The target is a putative enzyme from Eubacteriales, possibly just one domain of it.

Target sequence: MRLLSSKTSLRVRYSETDQMGIVYHANYLVWFEVGRSELFRELNLPYTQFEEQGLGLAVIEASCRYRKPSRYDDELVIITGIEHMSARGASFSYSVYREETLMAEGKTVHVFVDKDGRPANVRKFAIWQLLKPILEKQKNV

Starting minibinder: SLKIEIDAPSIEEALEKLEEVFKELRKLLKEKGISDFELFFRIKFEMESEGVVLTFEFESEGLTDEMKESFKSYLESFLKSLN

Predicted structure:
Amino acid sequence: MRLLSSKTSLRVRYSETDQMGIVYHANYLVWFEVGRSELFRELNLPYTQFEEQGLGLAVIEASCRYRKPSRYDDELVIITGIEHMSARGASFSYSVYREETLMAEGKTVHVFVDKDGRPANVRKFAIWQLLKPILEKQKNV
Amino acid sequence: SLKIEIDAPSIEEALEKLEEVFKELRKLLKEKGISDFELFFRIKFEMESEGVVLTFEFESEGLTDEMKESFKSYLESFLKSLN
Repeated sequence: MRLLSSKTSLRVRYSETDQMGIVYHANYLVWFEVGRSELFRELNLPYTQFEEQGLGLAVIEASCRYRKPSRYDDELVIITGIEHMSARGASFSYSVYREETLMAEGKTVHVFVDKDGRPANVRKFAIWQLLKPILEKQKNV
Repeated sequence: SLKIEIDAPSIEEALEKLEEVFKELRKLLKEKGISDFELFFRIKFEMESEGVVLTFEFESEGLTDEMKESFKSYLESFLKSLN
């Protein structure tokens, strides 16, 4: 069974917080990126494989709903999942937990791009053989 | 919802400006007695020939239409000051 979600643990650093020790709102997007990178690594699709073929995954949309503030030295778990993946792009969901408490949740939307930054169809690339099983898994046969 | 556009040469610089906007937004929310943390935002990136435009919109409970107009005007002026 292929993993369609991953957990990433982190501890909030001082540089990620304001003078009151509260994590900046935009820093959650950095945490989302960390979780997304770990998910791809666990799928044996590290970003370097995309780069080797002249492919990138460009963010086009992101959203976050903030529920409770995270603070310096909190230990957090980022749960990252694939919401949708196609030959042209992917979308992901994120949940940020402190122990059993949901602190924030978000989504990102991406398109595959070539080295000129133009939308790409990954079916034309060798990495397609690694992506195809993921696409088949999300279709629910 | 309140919408603001951020122009920048790159996505990285747009996100840096967005962080500064969040800091100012929290100050404005505190001044009005509105939660400075519980909110929702959405951003969209549009690539242009010489940079990127980030469209930032946000929602928070307690924001009146008058407050949204005031916050928008202030934040847009603040963004110009970051040049």

All structures and binding effects described here are predicted by computation, not measured in a laboratory.

## Step 1

Do the binder mutations D36E, L39G and F41Y make it stick better to the target?

Prediction: Yes, binding improves greatly, and this becomes the running best. On the binder's second strand, Y41 keeps phenylalanine's contacts and adds a hydrogen bond to the backbone of target H25. G39 gives up leucine's packing but still pairs with the backbone of target Y66, perhaps making room for the tyrosine. Loop residue E36 only grazes the target. No single mutation can be credited.

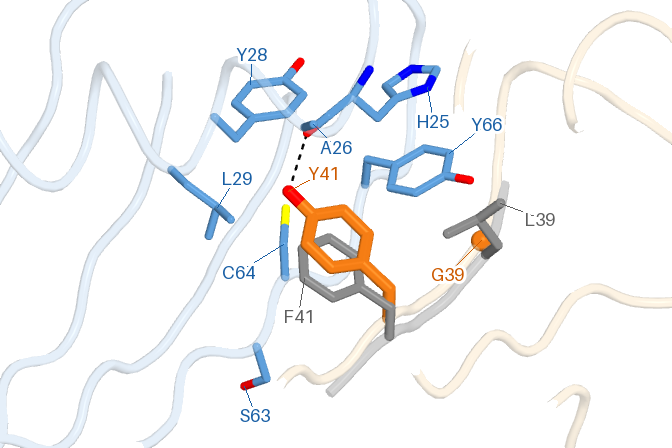
F41Y and L39G near target H25, L29 and Y66, with old side chains gray, new ones orange and target residues blue. Throughout, dashed lines are the polar contacts of just the one model drawn; the text follows the consensus of the predictions, so the two can differ.

## Step 2

Do L18P, R26M and F45Y sacrifice binding strength?

Prediction: Yes, a great deal, so the running best stands. On the binder's first helix, M26 loses arginine's salt bridge to target D18 and its hydrogen bonds to target I22, V23 and H25. Proline may also distort that helix. On the second strand, Y45 keeps phenylalanine's contacts.

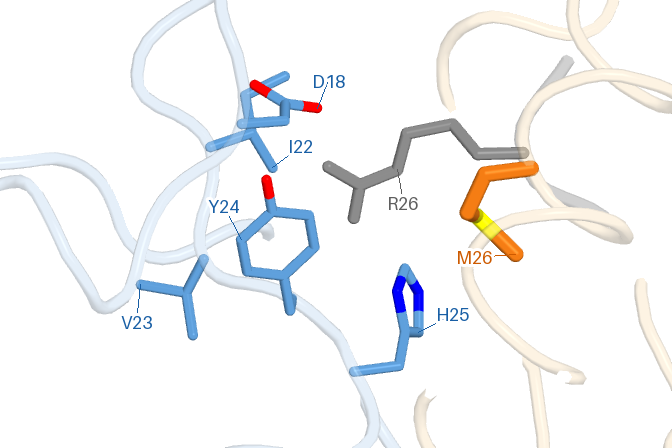
R26M beside target D18 and I22 to H25.

## Step 3

What do K23E, E38D and Y41F do to binding?

Prediction: They weaken it sharply and are dropped. Helix residue 23 stops packing on target Y24 and brings a negative charge near target D18, which probably repels it. The shorter loop residue D38 only brushes target R67, and F41 loses touch with target H25 and L29.

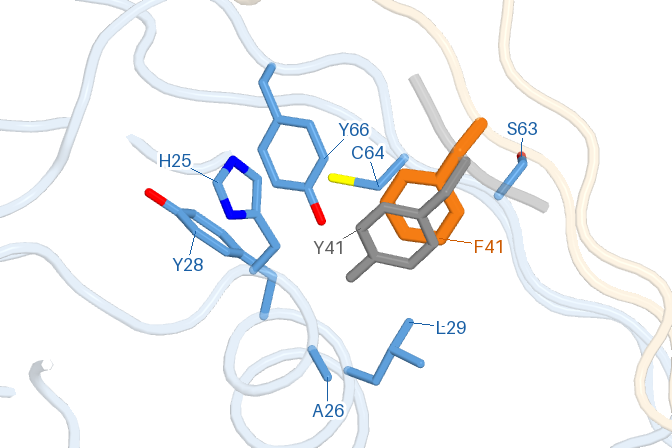
Y41F near target H25, L29, C64 and Y66.

## Step 4

Do I11V, E38D and R42E tighten the binder's hold?

Prediction: No, binding is much worse, and the running best stays. Reversing the charge at strand position 42 trades a salt bridge with target E61 for one with target R65, and the binder shifts. D38 and helix residue V11 make no stable contact.

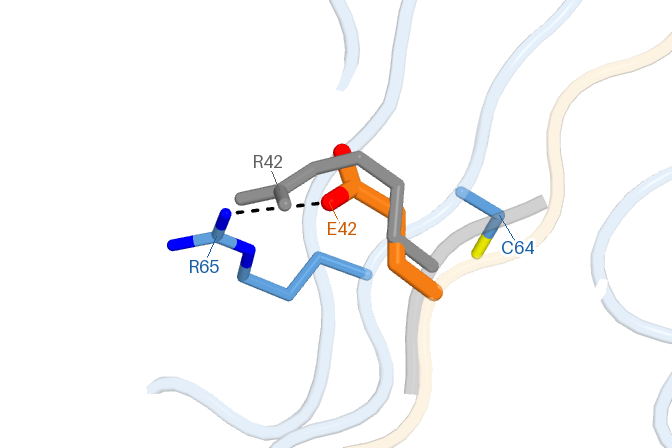
R42E near target C64 and R65, with the old binder laid onto the new pose.

## Step 5

Do R26Q, K44R and F58Y cost binding strength?

Prediction: No, strength improves, and all three carry forward. Q26 replaces the salt bridge to target D18 with a hydrogen bond and also bonds to the backbone of target V23 and H25. Binder K30 now pairs with target D18, and binder E36 with target R71. On the third strand, Y58 gains a hydrogen bond to target Y66, while R44 on the second barely reaches target E61. The gain may come from this rearranged polar network.

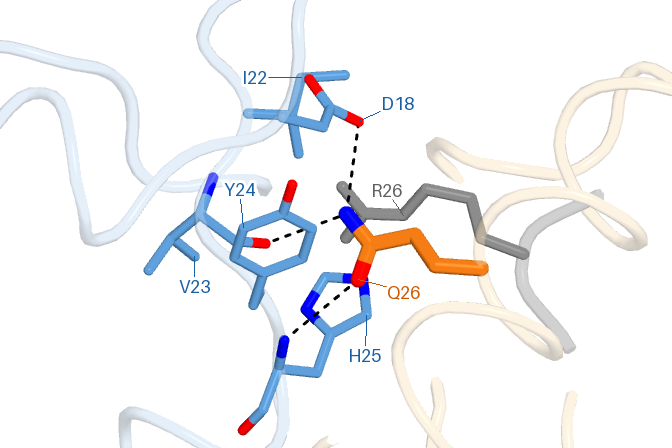
R26Q beside target D18, V23 and H25.

## Step 6

How do I11Q, K30R and F40Q affect binding?

Prediction: They weaken it greatly and are discarded. The strand's F40 lay across target S63, C64 and R65, whereas glutamine covers only the last. Helix residue R30 keeps the salt bridge to target D18 but leaves target M20, and binder Q26 loses hydrogen bonds. A new bond from Q11 to the backbone of target V59 apparently cannot compensate.

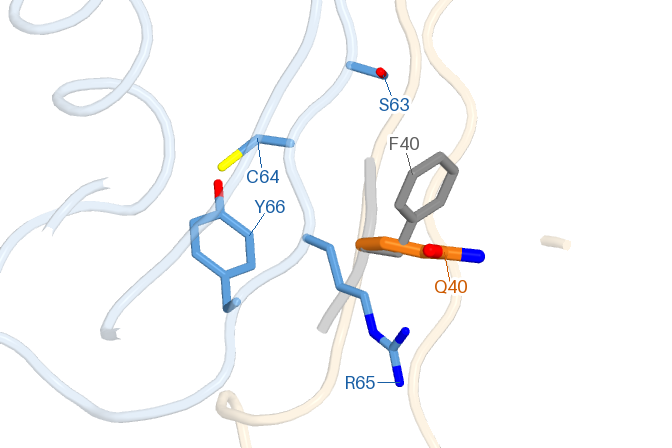
F40Q beside target S63 to Y66.

## Step 7

Does the binder stick better with K30L, F40Y and F45H?

Prediction: No, binding is far worse, so the running best holds. Uncharged L30 loses target D18 and M20. H45 hydrogen-bonds to the backbone of target V59 but no longer packs against that hydrophobic residue. Y40 keeps phenylalanine's contacts, making the other mutations likelier culprits.

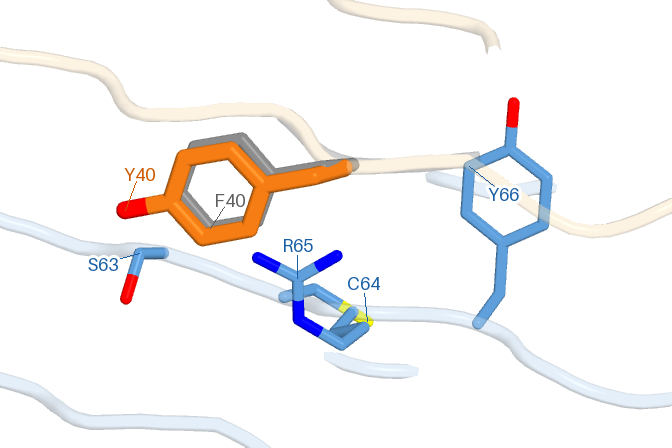
F40Y beside target S63 to Y66.

## Step 8

Is strength sacrificed by G39N, F40E and Y41F?

Prediction: Yes, heavily, and none is kept. N39 adds a hydrogen bond to target H25, but F41 loses target H25 and Y66, and E40 packs only on target R65. The backbone pairing survives, which suggests that it needs side-chain packing to support it.

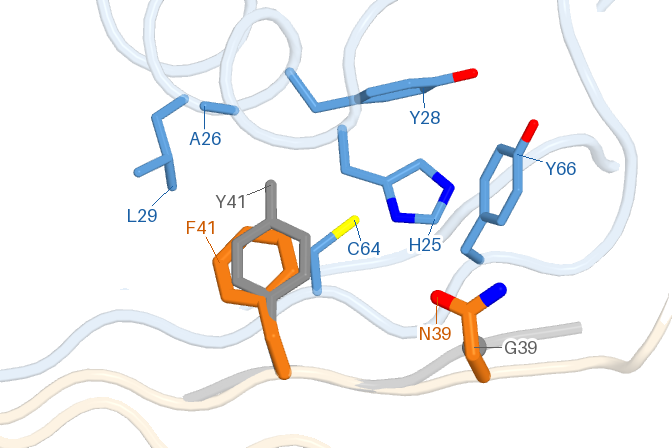
Y41F and G39N near target H25, L29 and Y66.

## Step 9

What do F22M, S35G and F37K do to binding?

Prediction: They strengthen it, giving a new running best. Helix residue M22 rests on target H25 and A26, as phenylalanine did. Loop positions 35 and 37 only skim the target before and after. The contacts do not explain the gain.

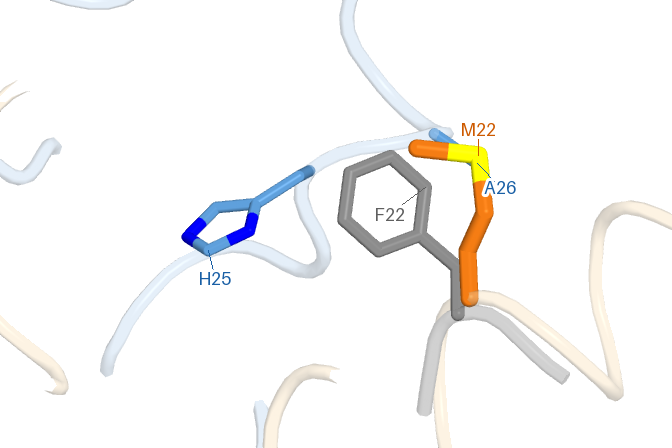
F22M against target H25 and A26.

## Step 10

Do K23E, E38D and I43Y improve the binder's grip?

Prediction: No, binding is worse, and they are set aside. The strand's Y43 reaches beyond target A62 to L29 and V59, and E23 still packs on target Y24. However, D38 loses glutamate's salt bridges to target R65 and R67, probably because it is shorter, and binder R42 loses its bridge to target E61.

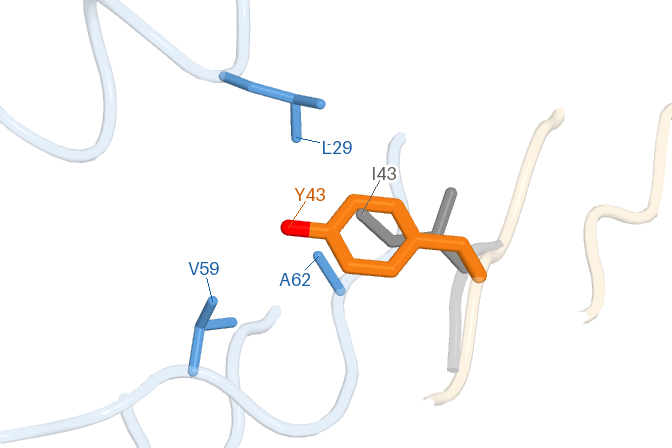
I43Y near target L29, V59 and A62.

## Step 11

Do I11L, F40N and I43K give up binding strength?

Prediction: Yes, a large amount, leaving the running best in place. No reliable pose emerges, so new contacts cannot be read. Plausibly, asparagine cannot replace the ring at 40, and lysine brings a charge to where isoleucine packed on target A62.

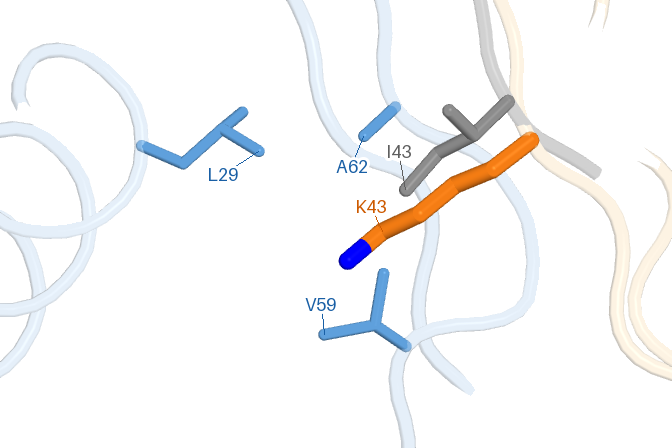
I43K with target L29, V59 and A62.

## Step 12

What happens to binding with Q26N, F40M and R44M?

Prediction: It weakens, and the running best stays. N26 seems too short for glutamine's hydrogen bonds, only grazing target D18 and H25. M40 loses target S63 and C64, and M44 cannot form the salt bridge that arginine makes with target E61 in the running best.

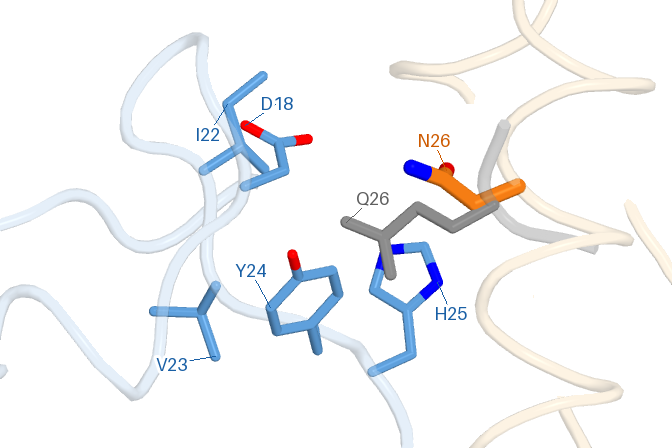
Q26N beside target D18 and I22 to H25.

## Step 13

Do K30R, Y41F and Y58F make the binder stick better?

Prediction: No, binding stays roughly where it was, and the running best is retained. R30 keeps lysine's contacts with target D18 and M20. Both phenylalanines lose the tyrosines' hydroxyl hydrogen bonds but preserve their packing. This suggests that the rings matter more than the hydroxyls, and that Y41F alone need not explain the losses in steps 3 and 8.

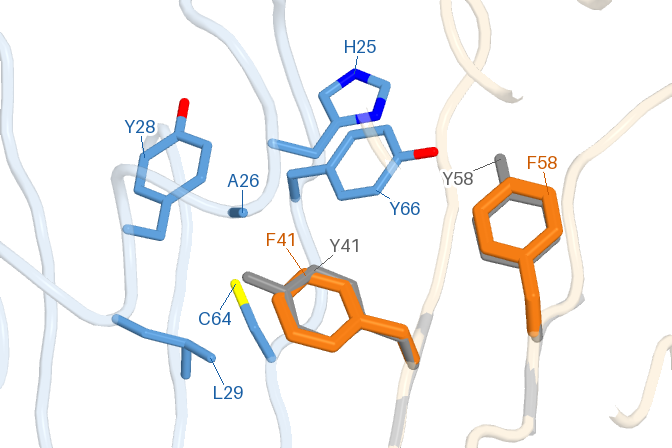
Y41F and Y58F near target H25, L29 and Y66.

## Step 14

Do Q26R, K30S and G39F sacrifice binding strength?

Prediction: Yes, severely, so they are dropped. R26 forms a salt bridge with target D18 but loses glutamine's other contacts, and S30 has no lasting partner. F39 packs on target H25 and Y66, yet its bulk may displace the neighboring loop, as binder E36 loses target P69 and binder E38 loses target R65.

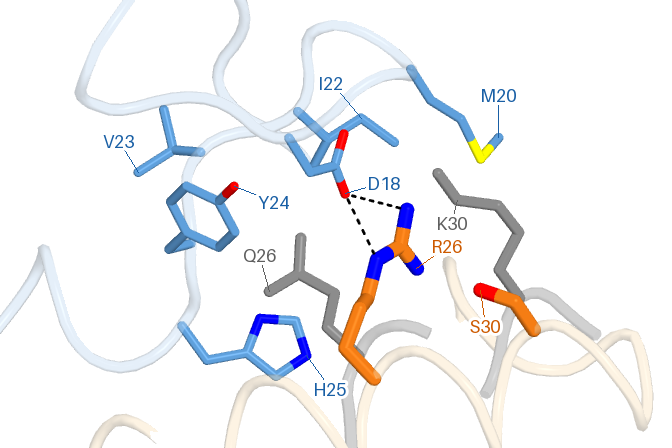
Q26R and K30S near target D18, M20 and H25.

## Step 15

What do Q26M, E38Q and R42M do to binding?

Prediction: They weaken it and are not adopted. M26 packs on the target loop around Y24 without glutamine's hydrogen bonds. Q38 loses the salt bridges to target R65 and R67, and M42 the one to target E61. Packing seems a poor substitute for these polar contacts.

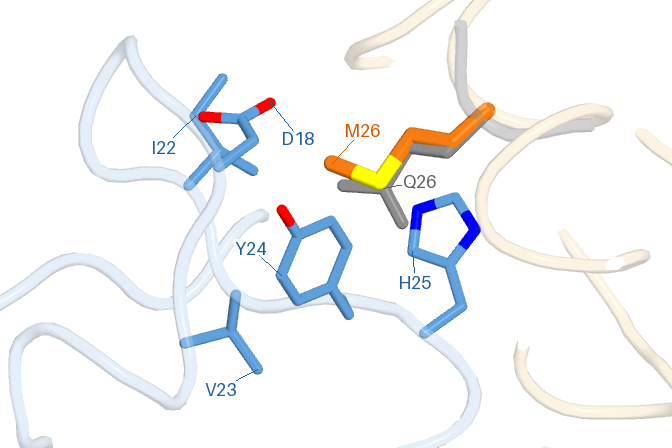
Q26M beside target D18 and I22 to H25.

## Step 16

Does the binder hold on better with E19L, R42Y and I43R?

Prediction: No, binding is much worse, and the running best stands. Y42 touches target E61 without a salt bridge. R43 keeps isoleucine's contacts with target A62, but its charge may suit that nonpolar spot poorly. Helix residue L19 adds only a faint touch on target A26.

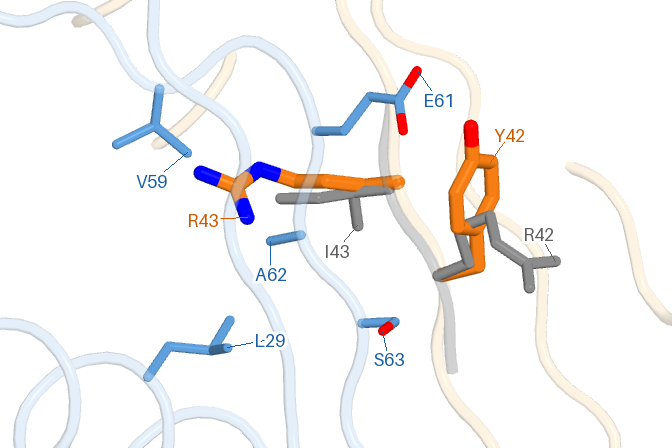
I43R and R42Y near target E61, A62 and S63.

## Step 17

Do M22V, G35D and E36W cost binding strength?

Prediction: Yes, a great deal, and none carries forward. The pose is too uncertain to assign contacts. Tryptophan cannot reproduce glutamate's salt bridge to target R71, valine may fall short of target H25 and A26, and aspartate may restrict the loop, but these are guesses.

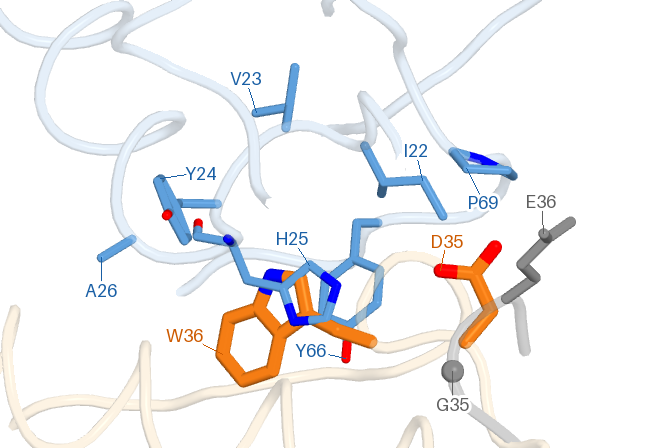
E36W and G35D near target I22, H25 and P69, with the variant laid onto the earlier design's pose.

## What the predictions favor

The best design overall comes from step 9 and includes the mutations of steps 1 and 5. It has a confidently modelled interface and is predicted to bind far better than the start.

Final sequence: SLKIEIDAPSIEEALEKLEEVMKELQKLLKEKGIGEKEGFYRIRFEMESEGVVLTFEYESEGLTDEMKESFKSYLESFLKSLN

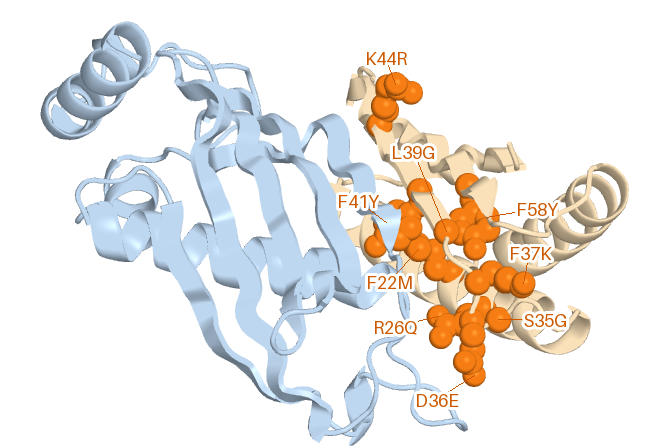
The final complex, with the target pale blue, the binder pale orange and side chains that differ from the start as orange spheres.

The predictions favor a binder strand, residues 39 to 45, whose backbone pairs with target I60, A62, C64 and Y66. Along it they favor glycine at 39, aromatic rings at 40 and 41, isoleucine at 43 and phenylalanine at 45. Another ring at 58 packs on target Y66, and the hydroxyls at 41 and 58 appear optional.

Complementary charges surround this strand: binder R42 and R44 face target E61, binder E38 faces target R65 and R67, and binder E36 faces target R71. On the binder's helix, the favored set is methionine at 22 against target H25 and A26, lysine at 23 against target Y24, glutamine at 26 for hydrogen bonds, and a positive side chain at 30 for target D18.

The predictions argue against removing or reversing these charges, shortening 26 or 38, enlarging 39, losing the ring at 40 or placing a charge at 43. Because the mutations come in groups, each preference remains an inference.